# Designing a minibinder against a DUF2750 domain-containing protein

The target is a DUF2750 domain-containing protein from Gammaproteobacteria.

Target sequence: MTFDNTTFFRETSQSRYDLFVAHIKNGGTCYALADAEGCLNVSIGSERVLPVWPSEEMANEWAKTEHEGFSALDVSNESFTDIWLPGMANDGVSVGVAPNMAGEGIVVQASELLQDIQG

Starting binder sequence: NDEEEDEDDSGRRRRVVNFIDAEVADMRGRKDARREVARRVAELYEAASSEKAFKEAFKRYRASLSGGDGFSGYLLLLYEQARKKFKARQ

A model of the two together, with the target as the first chain:
Amino acid sequence: MTFDNTTFFRETSQSRYDLFVAHIKNGGTCYALADAEGCLNVSIGSERVLPVWPSEEMANEWAKTEHEGFSALDVSNESFTDIWLPGMANDGVSVGVAPNMAGEGIVVQASELLQDIQG
Amino acid sequence: NDEEEDEDDSGRRRRVVNFIDAEVADMRGRKDARREVARRVAELYEAASSEKAFKEAFKRYRASLSGGDGFSGYLLLLYEQARKKFKARQ
Repeated sequence: MTFDNTTFFRETSQSRYDLFVAHIKNGGTCYALADAEGCLNVSIGSERVLPVWPSEEMANEWAKTEHEGFSALDVSNESFTDIWLPGMANDGVSVGVAPNMAGEGIVVQASELLQDIQG
Repeated sequence: NDEEEDEDDSGRRRRVVNFIDAEVADMRGRKDARREVARRVAELYEAASSEKAFKEAFKRYRASLSGGDGFSGYLLLLYEQARKKFKARQ
């Protein structure tokens, strides 16, 4: 399924979460943000959160607001489920699922997101 | 209102948060340690006969590091960079 950025960002955070999960279940590539030294993680309260999006354009546009040094890093659906989510769960890093341009998004534990993708 | 973290009925923890002005978390590890991790991942890439073999070797290497350390963001970048090199070879 090809995502239209404007329509996608207008969805509620729950709808974007559901659409993201469906995208991964269907074999889609997702996108984190990275610079030369690693992936973007942010602190929200006491939690460390790594945000991801279902399109390169969404990730890059989001980065322009506060994280200009970061750009989209493509993550295959296999990498995401086999390497990223298990490793993030082990490290206590949660997932920020497609925050919109107003900065709103669902945060979920990596193991719980993996369960939703695999269920 | 930001509630304290709670368990939902299914044991899941989902909440809507705002990412504006969130501080960048340092998930890269120390500079000298990063160089060694990069060297080790490069060795795994050179030794692997396939992307699948590399993935399994990387998982074992990742498991050998201290759990919950600060390398998560850097290791993920290194993995994807190496994976792309396999894609370019094929």

All structures and outcomes here are computed rather than measured, so real binding may differ.

1. What happens when K55R exchanges one positive side chain for another in the binder's second helix? Computed binding stays about the same, and the parent sequence is kept. Like lysine, arginine forms a salt bridge with the target's Asp82 and rests against its Ile83, so either seems able to do this job.

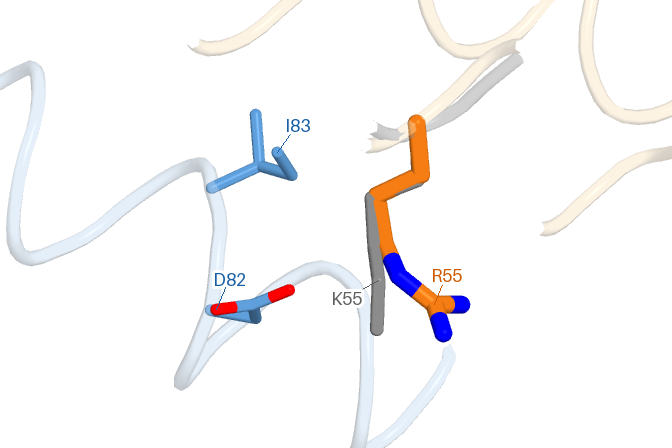
K55R beside the target's Asp82 and Ile83, with the old side chain in gray, the new one in orange and target residues in blue. In every panel, a dashed line is a polar contact in that particular model; only those that persist from model to model count as bonds in the text.

2. How does a hydrophobic residue fare there, with K55L? The result is a predicted loss, and the mutation is dropped. Leucine cannot form the salt bridge to the target's Asp82 and only grazes Ile83. The position probably benefits from both the charge and the reach of lysine or arginine.

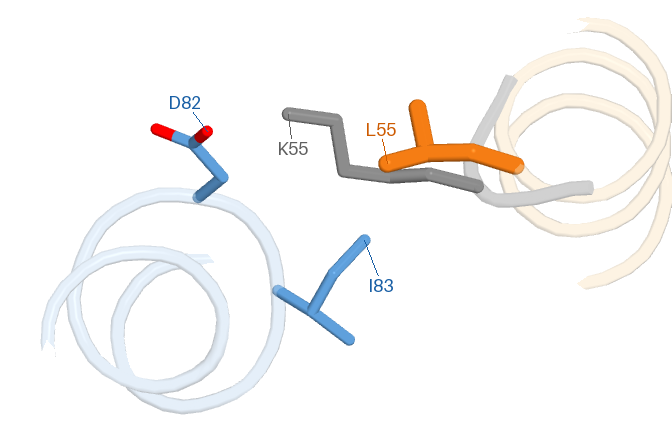
K55L with target residues Asp82 and Ile83.

3. What does R62W do further along the same helix? It brings a predicted gain, and this candidate becomes the parent sequence. Arginine formed a salt bridge with the target's Asp91; tryptophan hydrogen-bonds to that residue and lies against both it and Gly87. A glycine leaves room on a helix surface, which may suit a broad, flat ring. Elsewhere, binder Arg28 gains contacts with the target's Asp35 and Phe70, and binder Leu76 with Met88.

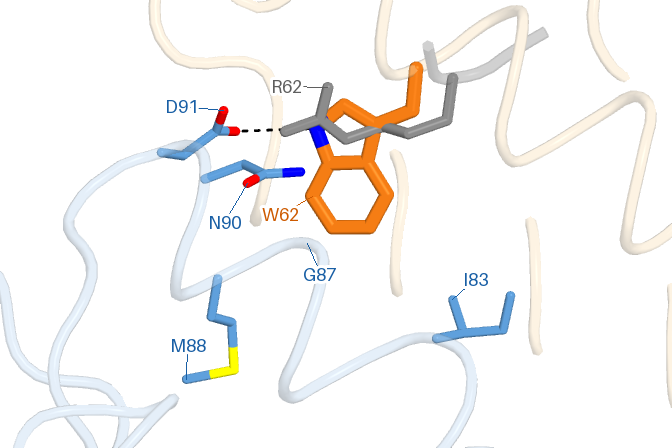
R62W among the target's Ile83, Gly87, Met88, Asn90 and Asp91.

4. What follows from removing a side chain in the binder's second strand, with R12G? The predicted effect is neutral, so the parent sequence stands. Arginine only brushes the target's Glu112, and glycine is just as loosely associated with Gln109 and Glu112. There appears to be little here to lose.

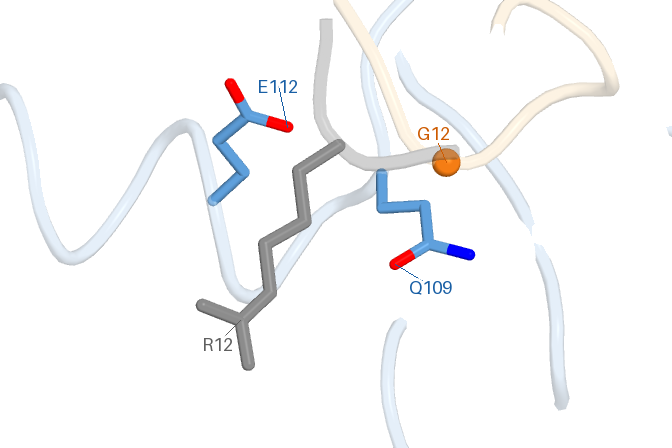
R12G near target residues Gln109 and Glu112.

5. How do R28H, in the binder's long loop, and L76K, in its third helix, work together? The calculation shows no clear preference, and neither is kept. His28 retains contact with the target's Glu37 and Gly38 but gives up the Asp35 salt bridge and the Phe70 contact. Lys76 still lies against the target's Trp84 and Met88 and adds Cys39, while binder Asp69 gains a salt bridge to target Arg48. Losses and gains may cancel.

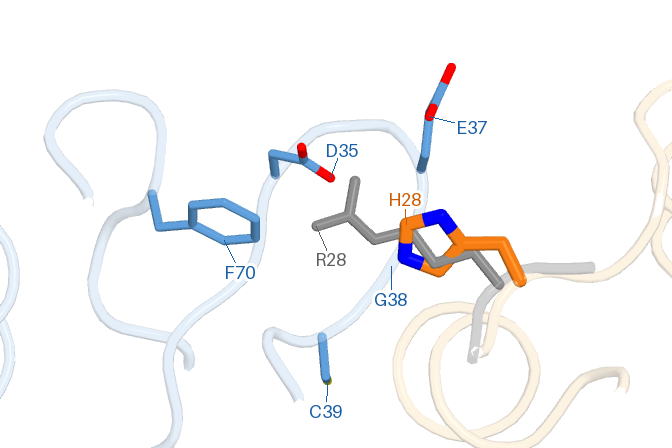
R28H with the target's Asp35, Glu37, Gly38, Cys39 and Phe70.

6. What about G11H and V16L, both in the second strand? Computed binding hardly moves, and the parent sequence remains. Position 11 has no lasting contact as glycine or histidine. Leu16 trades valine's contacts with the target's Ser13 and Glu104 for one with Gly105. Binder Asn18 also loses its hydrogen bond to the backbone of target Ala102, apparently at little cost.

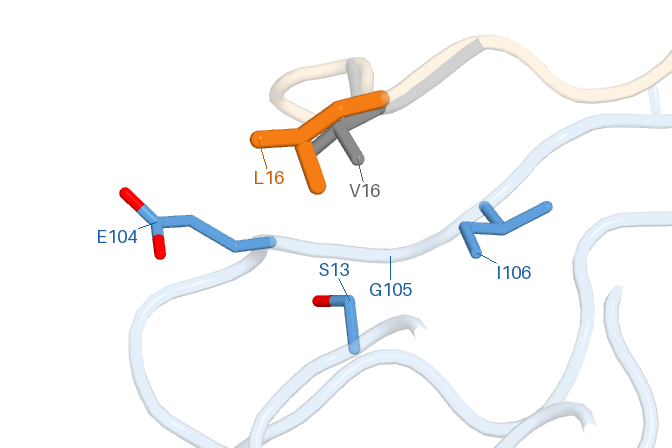
V16L beside the target's Ser13, Glu104, Gly105 and Ile106.

7. How does the long loop respond to a larger hydrophobic residue, V24L? The prediction is essentially unchanged, so valine stays. Both side chains rest on the target's Leu40, and the extra carbon finds no new partner.

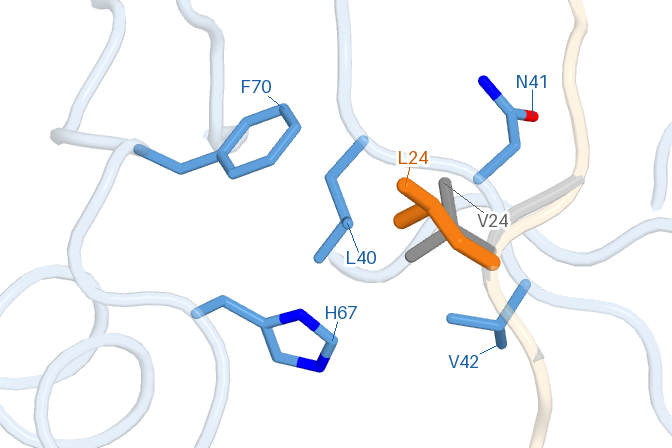
V24L with target residues Leu40, Asn41, Val42, His67 and Phe70.

8. And a polar ring at the same position, V24H? This too is predicted to make little difference and is not adopted. Histidine keeps the contact with the target's Leu40 and adds a hydrogen bond to His67. That bond may do little more than replace bonds to water.

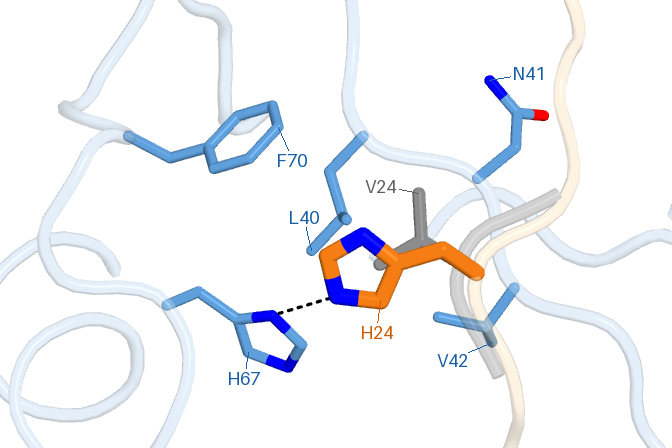
V24H with target residues Leu40, Asn41, Val42, His67 and Phe70.

9. What comes of pairing D21A in the long loop with F58N in the second helix? Computed binding goes down sharply, and both are discarded. Ala21 removes a negative charge near the target's Glu66 but makes no stable contact, and Asn58 loses phenylalanine's packing against target Ile83. Binder Trp62 also shifts its contact from Asp91 toward Ile83. Lost hydrophobic packing is a plausible cause, though neither mutation is tested alone.

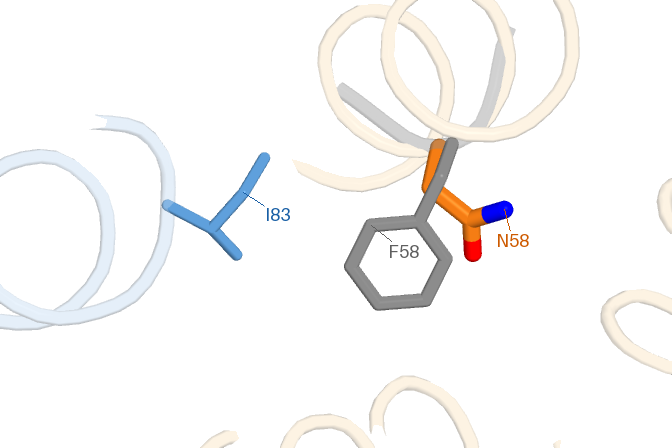
F58N next to the target's Ile83.

10. What is the effect of K55I with Y79Q, in the binder's second and third helices? The pair is strongly disfavored by the calculation and is set aside. Both new residues still touch the target's Ile83, and Gln79 adds a hydrogen bond to Trp84. However, the salt bridge from position 55 to target Asp82 disappears, and binder Lys59 leaves Ile83. The loss is larger than with K55L, so removing the tyrosine ring may contribute too.

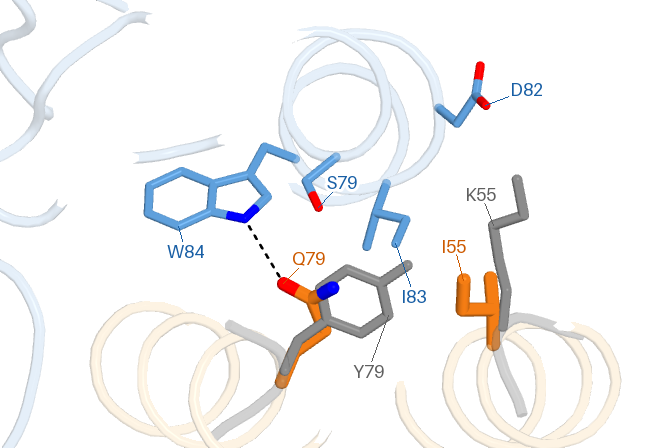
Y79Q and K55I with the target's Ser79, Asp82, Ile83 and Trp84.

11. How does the binder fare with F19S, at the start of its long loop, plus K55Y? The predicted loss is large, and the parent sequence is retained. Phe19 fills a pocket lined by target residues including Val42, Ile44, Val49, Trp62, Pro99 and Val107, and its backbone hydrogen-bonds to Gly103. Serine merely skims Ile44 and Gly103. Tyr55 touches the target's Glu78 and Ile83 but replaces the Asp82 salt bridge with a hydrogen bond. The emptied pocket is probably the main cost, although both mutations may share it.

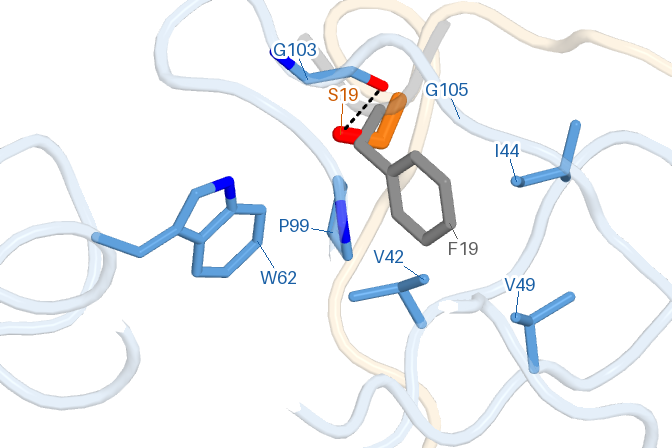
F19S amid the target's Val42, Ile44, Val49, Trp62, Pro99, Gly103 and Gly105.

12. What do G11M in the second strand and I20V in the long loop change? Computed binding holds roughly level, and neither is carried forward. Met11, like glycine, finds no steady partner. The shorter Val20 loosens isoleucine's contacts with the target's Glu66, Ala102 and Gly103, suggesting that this packing is of secondary importance.

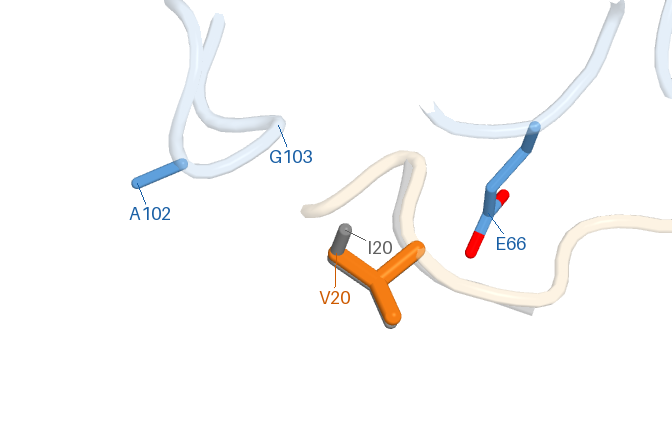
I20V beside target residues Glu66, Ala102 and Gly103.

13. What does a small polar residue do at binder position 12, with R12N? The calculation is indifferent, so arginine stays. A faint contact with the target's Glu112 gives way to a faint one with Gln109. Together with R12G, this suggests a position at the fringe of the interface.

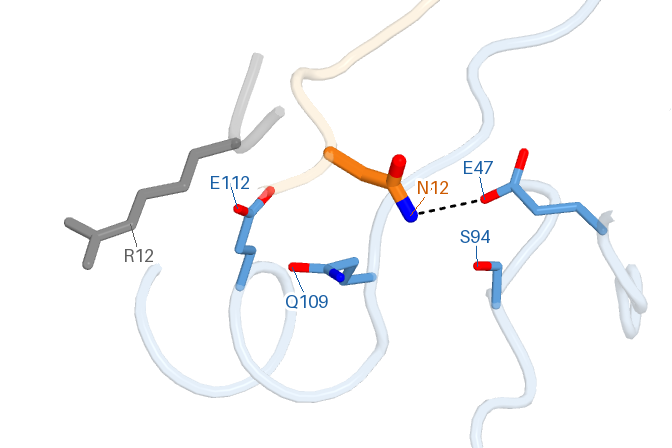
R12N with the target's Glu47, Ser94, Gln109 and Glu112.

14. What happens when R15E in the second strand accompanies L76F in the third helix? The predicted effect is negative, and the candidate is dropped. Glu15 keeps the backbone hydrogen bond to the target's Val107 but loses the salt bridge to Glu47. Phe76 adds the target's Leu50, Ile83 and Gly87 to leucine's contacts with Trp84 and Met88, while binder Trp62 loses its hydrogen bond to Asp91. Either the charge reversal or crowding by the ring could be responsible.

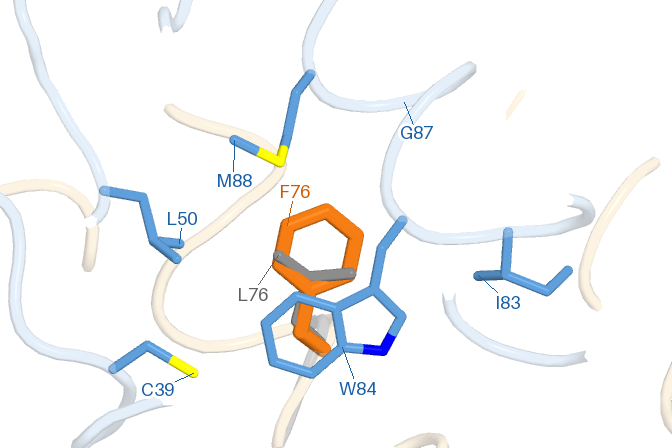
L76F among the target's Cys39, Leu50, Ile83, Trp84, Gly87 and Met88.

15. How do R14Y in the second strand and F19P in the long loop turn out? Computed binding goes down, and neither is kept. Tyr14 exchanges arginine's Asp116 salt bridge and its packing against target Tyr17 and Ile106 for packing and a backbone hydrogen bond with Val107. Pro19 touches only the target's Val42 and, having no backbone NH, cannot donate a hydrogen bond; the bond to Gly103 is gone. As with serine, vacating the pocket is a likely cause.

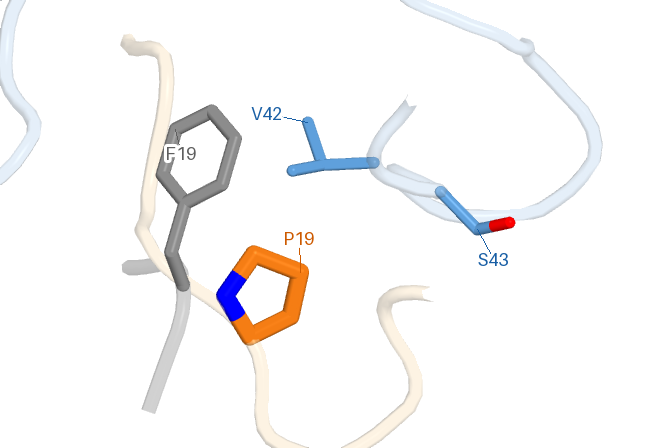
F19P near the target's Val42 and Ser43, with the old binder laid onto the new pose.

16. What results from E23Q in the long loop together with L76I? The calculation disfavors them, leaving the parent sequence in place. Gln23 preserves the backbone hydrogen bond to the target's Ser43. Ile76 stays on target Trp84 and picks up Cys39 but loses Met88, which leucine, lysine and phenylalanine all reach. Isoleucine branches close to the backbone and may fit this helical site less well, but the pairing leaves that uncertain.

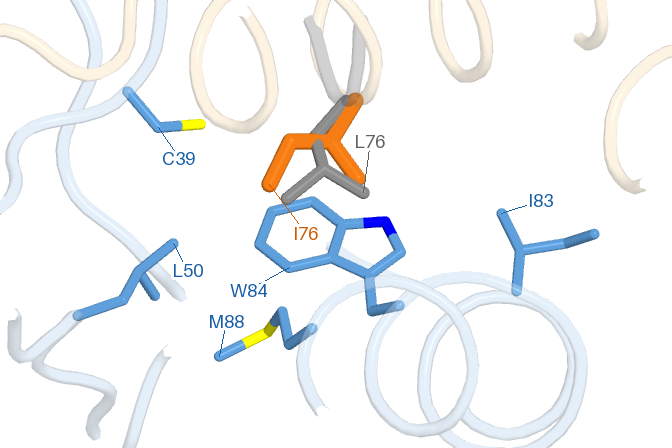
L76I with the target's Cys39, Leu50, Ile83, Trp84 and Met88.

17. What if R14E reverses a charge in the second strand while E23G removes a loop side chain? There is no clear predicted change, and the mutations are not adopted. Glu14 loses the target's Asp116 and Tyr17 but packs against Ile106 and Val108. Gly23 still hydrogen-bonds to the backbone of target Ser43, which requires no side chain. Neither the Asp116 salt bridge nor the Glu23 side chain seems essential.

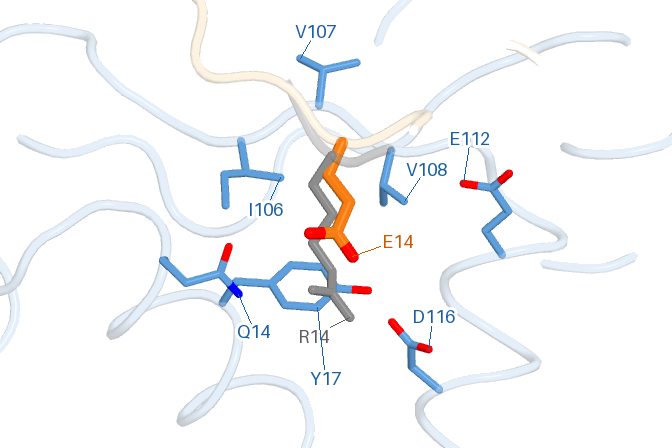
R14E with the target's Gln14, Tyr17, Ile106, Val107, Val108, Glu112 and Asp116.

18. How about A22L in the long loop with S72T in the third helix? Computed binding goes up, and this candidate becomes the parent sequence. Alanine touched only the target's Val42; leucine also reaches Ile44, which binder Phe19 now no longer contacts. Where serine only grazed the target's Asp91 and Val93, threonine hydrogen-bonds to the former and packs against the latter. Both add nonpolar bulk beside hydrophobic target residues, which may explain the gain, though neither can be credited alone.

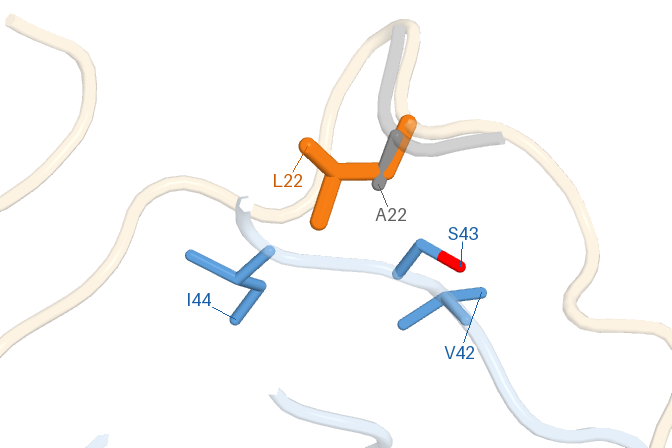
A22L beside the target's Val42, Ser43 and Ile44.

19. What does a different aromatic residue do in the second helix, with W62Y? It gives a predicted loss, so tryptophan stays. Tyrosine keeps the contacts with the target's Gly87 and Asp91 and adds a hydrogen bond to the Gly87 backbone, but misses Ile83, which tryptophan reaches in this parent sequence. Binder Arg28 also loses contact with the target's Asp35, Gly38 and Phe70. The larger ring's coverage may matter more than an extra hydrogen bond.

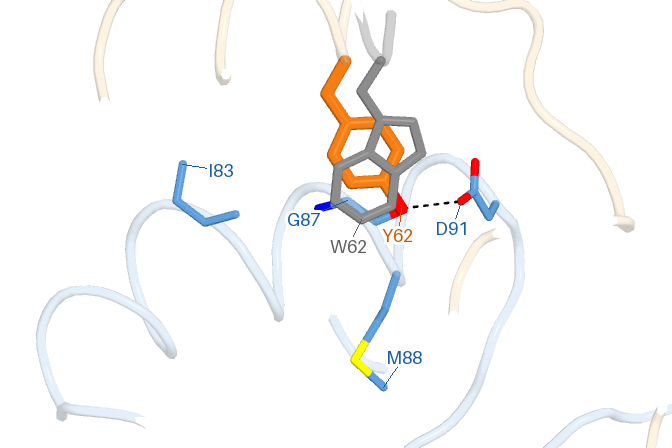
W62Y with the target's Ile83, Gly87, Met88 and Asp91.

The best design overall is candidate 18, which carries A22L, R62W and S72T. It is favored over the starting binder, and its interface is predicted with confidence.

Final binder sequence: NDEEEDEDDSGRRRRVVNFIDLEVADMRGRKDARREVARRVAELYEAASSEKAFKEAFKRYWASLSGGDGFTGYLLLLYEQARKKFKARQ

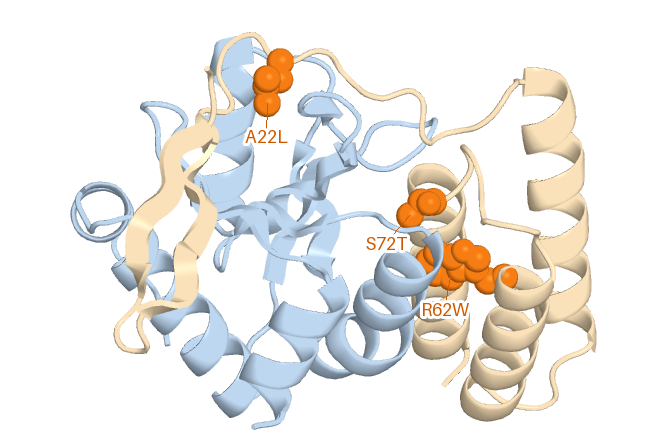
The final complex, with the target in pale blue, the binder in pale orange and side chains that differ from the start as orange spheres.

The predictions favor a binder that grips both the target's strands and the helix bearing Ile83. Along the strands and adjoining loops, binder residues 15, 17, 19, 23 and 25 make backbone hydrogen bonds to the target's Val107, Gly105, Gly103, Ser43 and Asn41. A large hydrophobic side chain such as binder Phe19 appears central to filling the pocket there, with Leu22 covering the target's Val42 and Ile44.

On the helix side, the calculation prefers a long positive residue at binder position 55, facing target Asp82, and tryptophan at 62, over Gly87 and Asp91. Thr72, favored together with Leu22, suits the target's Asp91 and Val93. Evidence from paired mutations also supports keeping binder Phe58 and Tyr79 against Ile83, a residue such as Leu76 that reaches both Trp84 and Met88, and Arg15 opposite Glu47.

Binder positions 11, 12 and 24 tolerate the substitutions tried without a predicted gain. What the predictions disfavor is emptying the Phe19 pocket, removing the positive charge at 55, or giving up aromatic packing around the target's Ile83, even in return for a new hydrogen bond.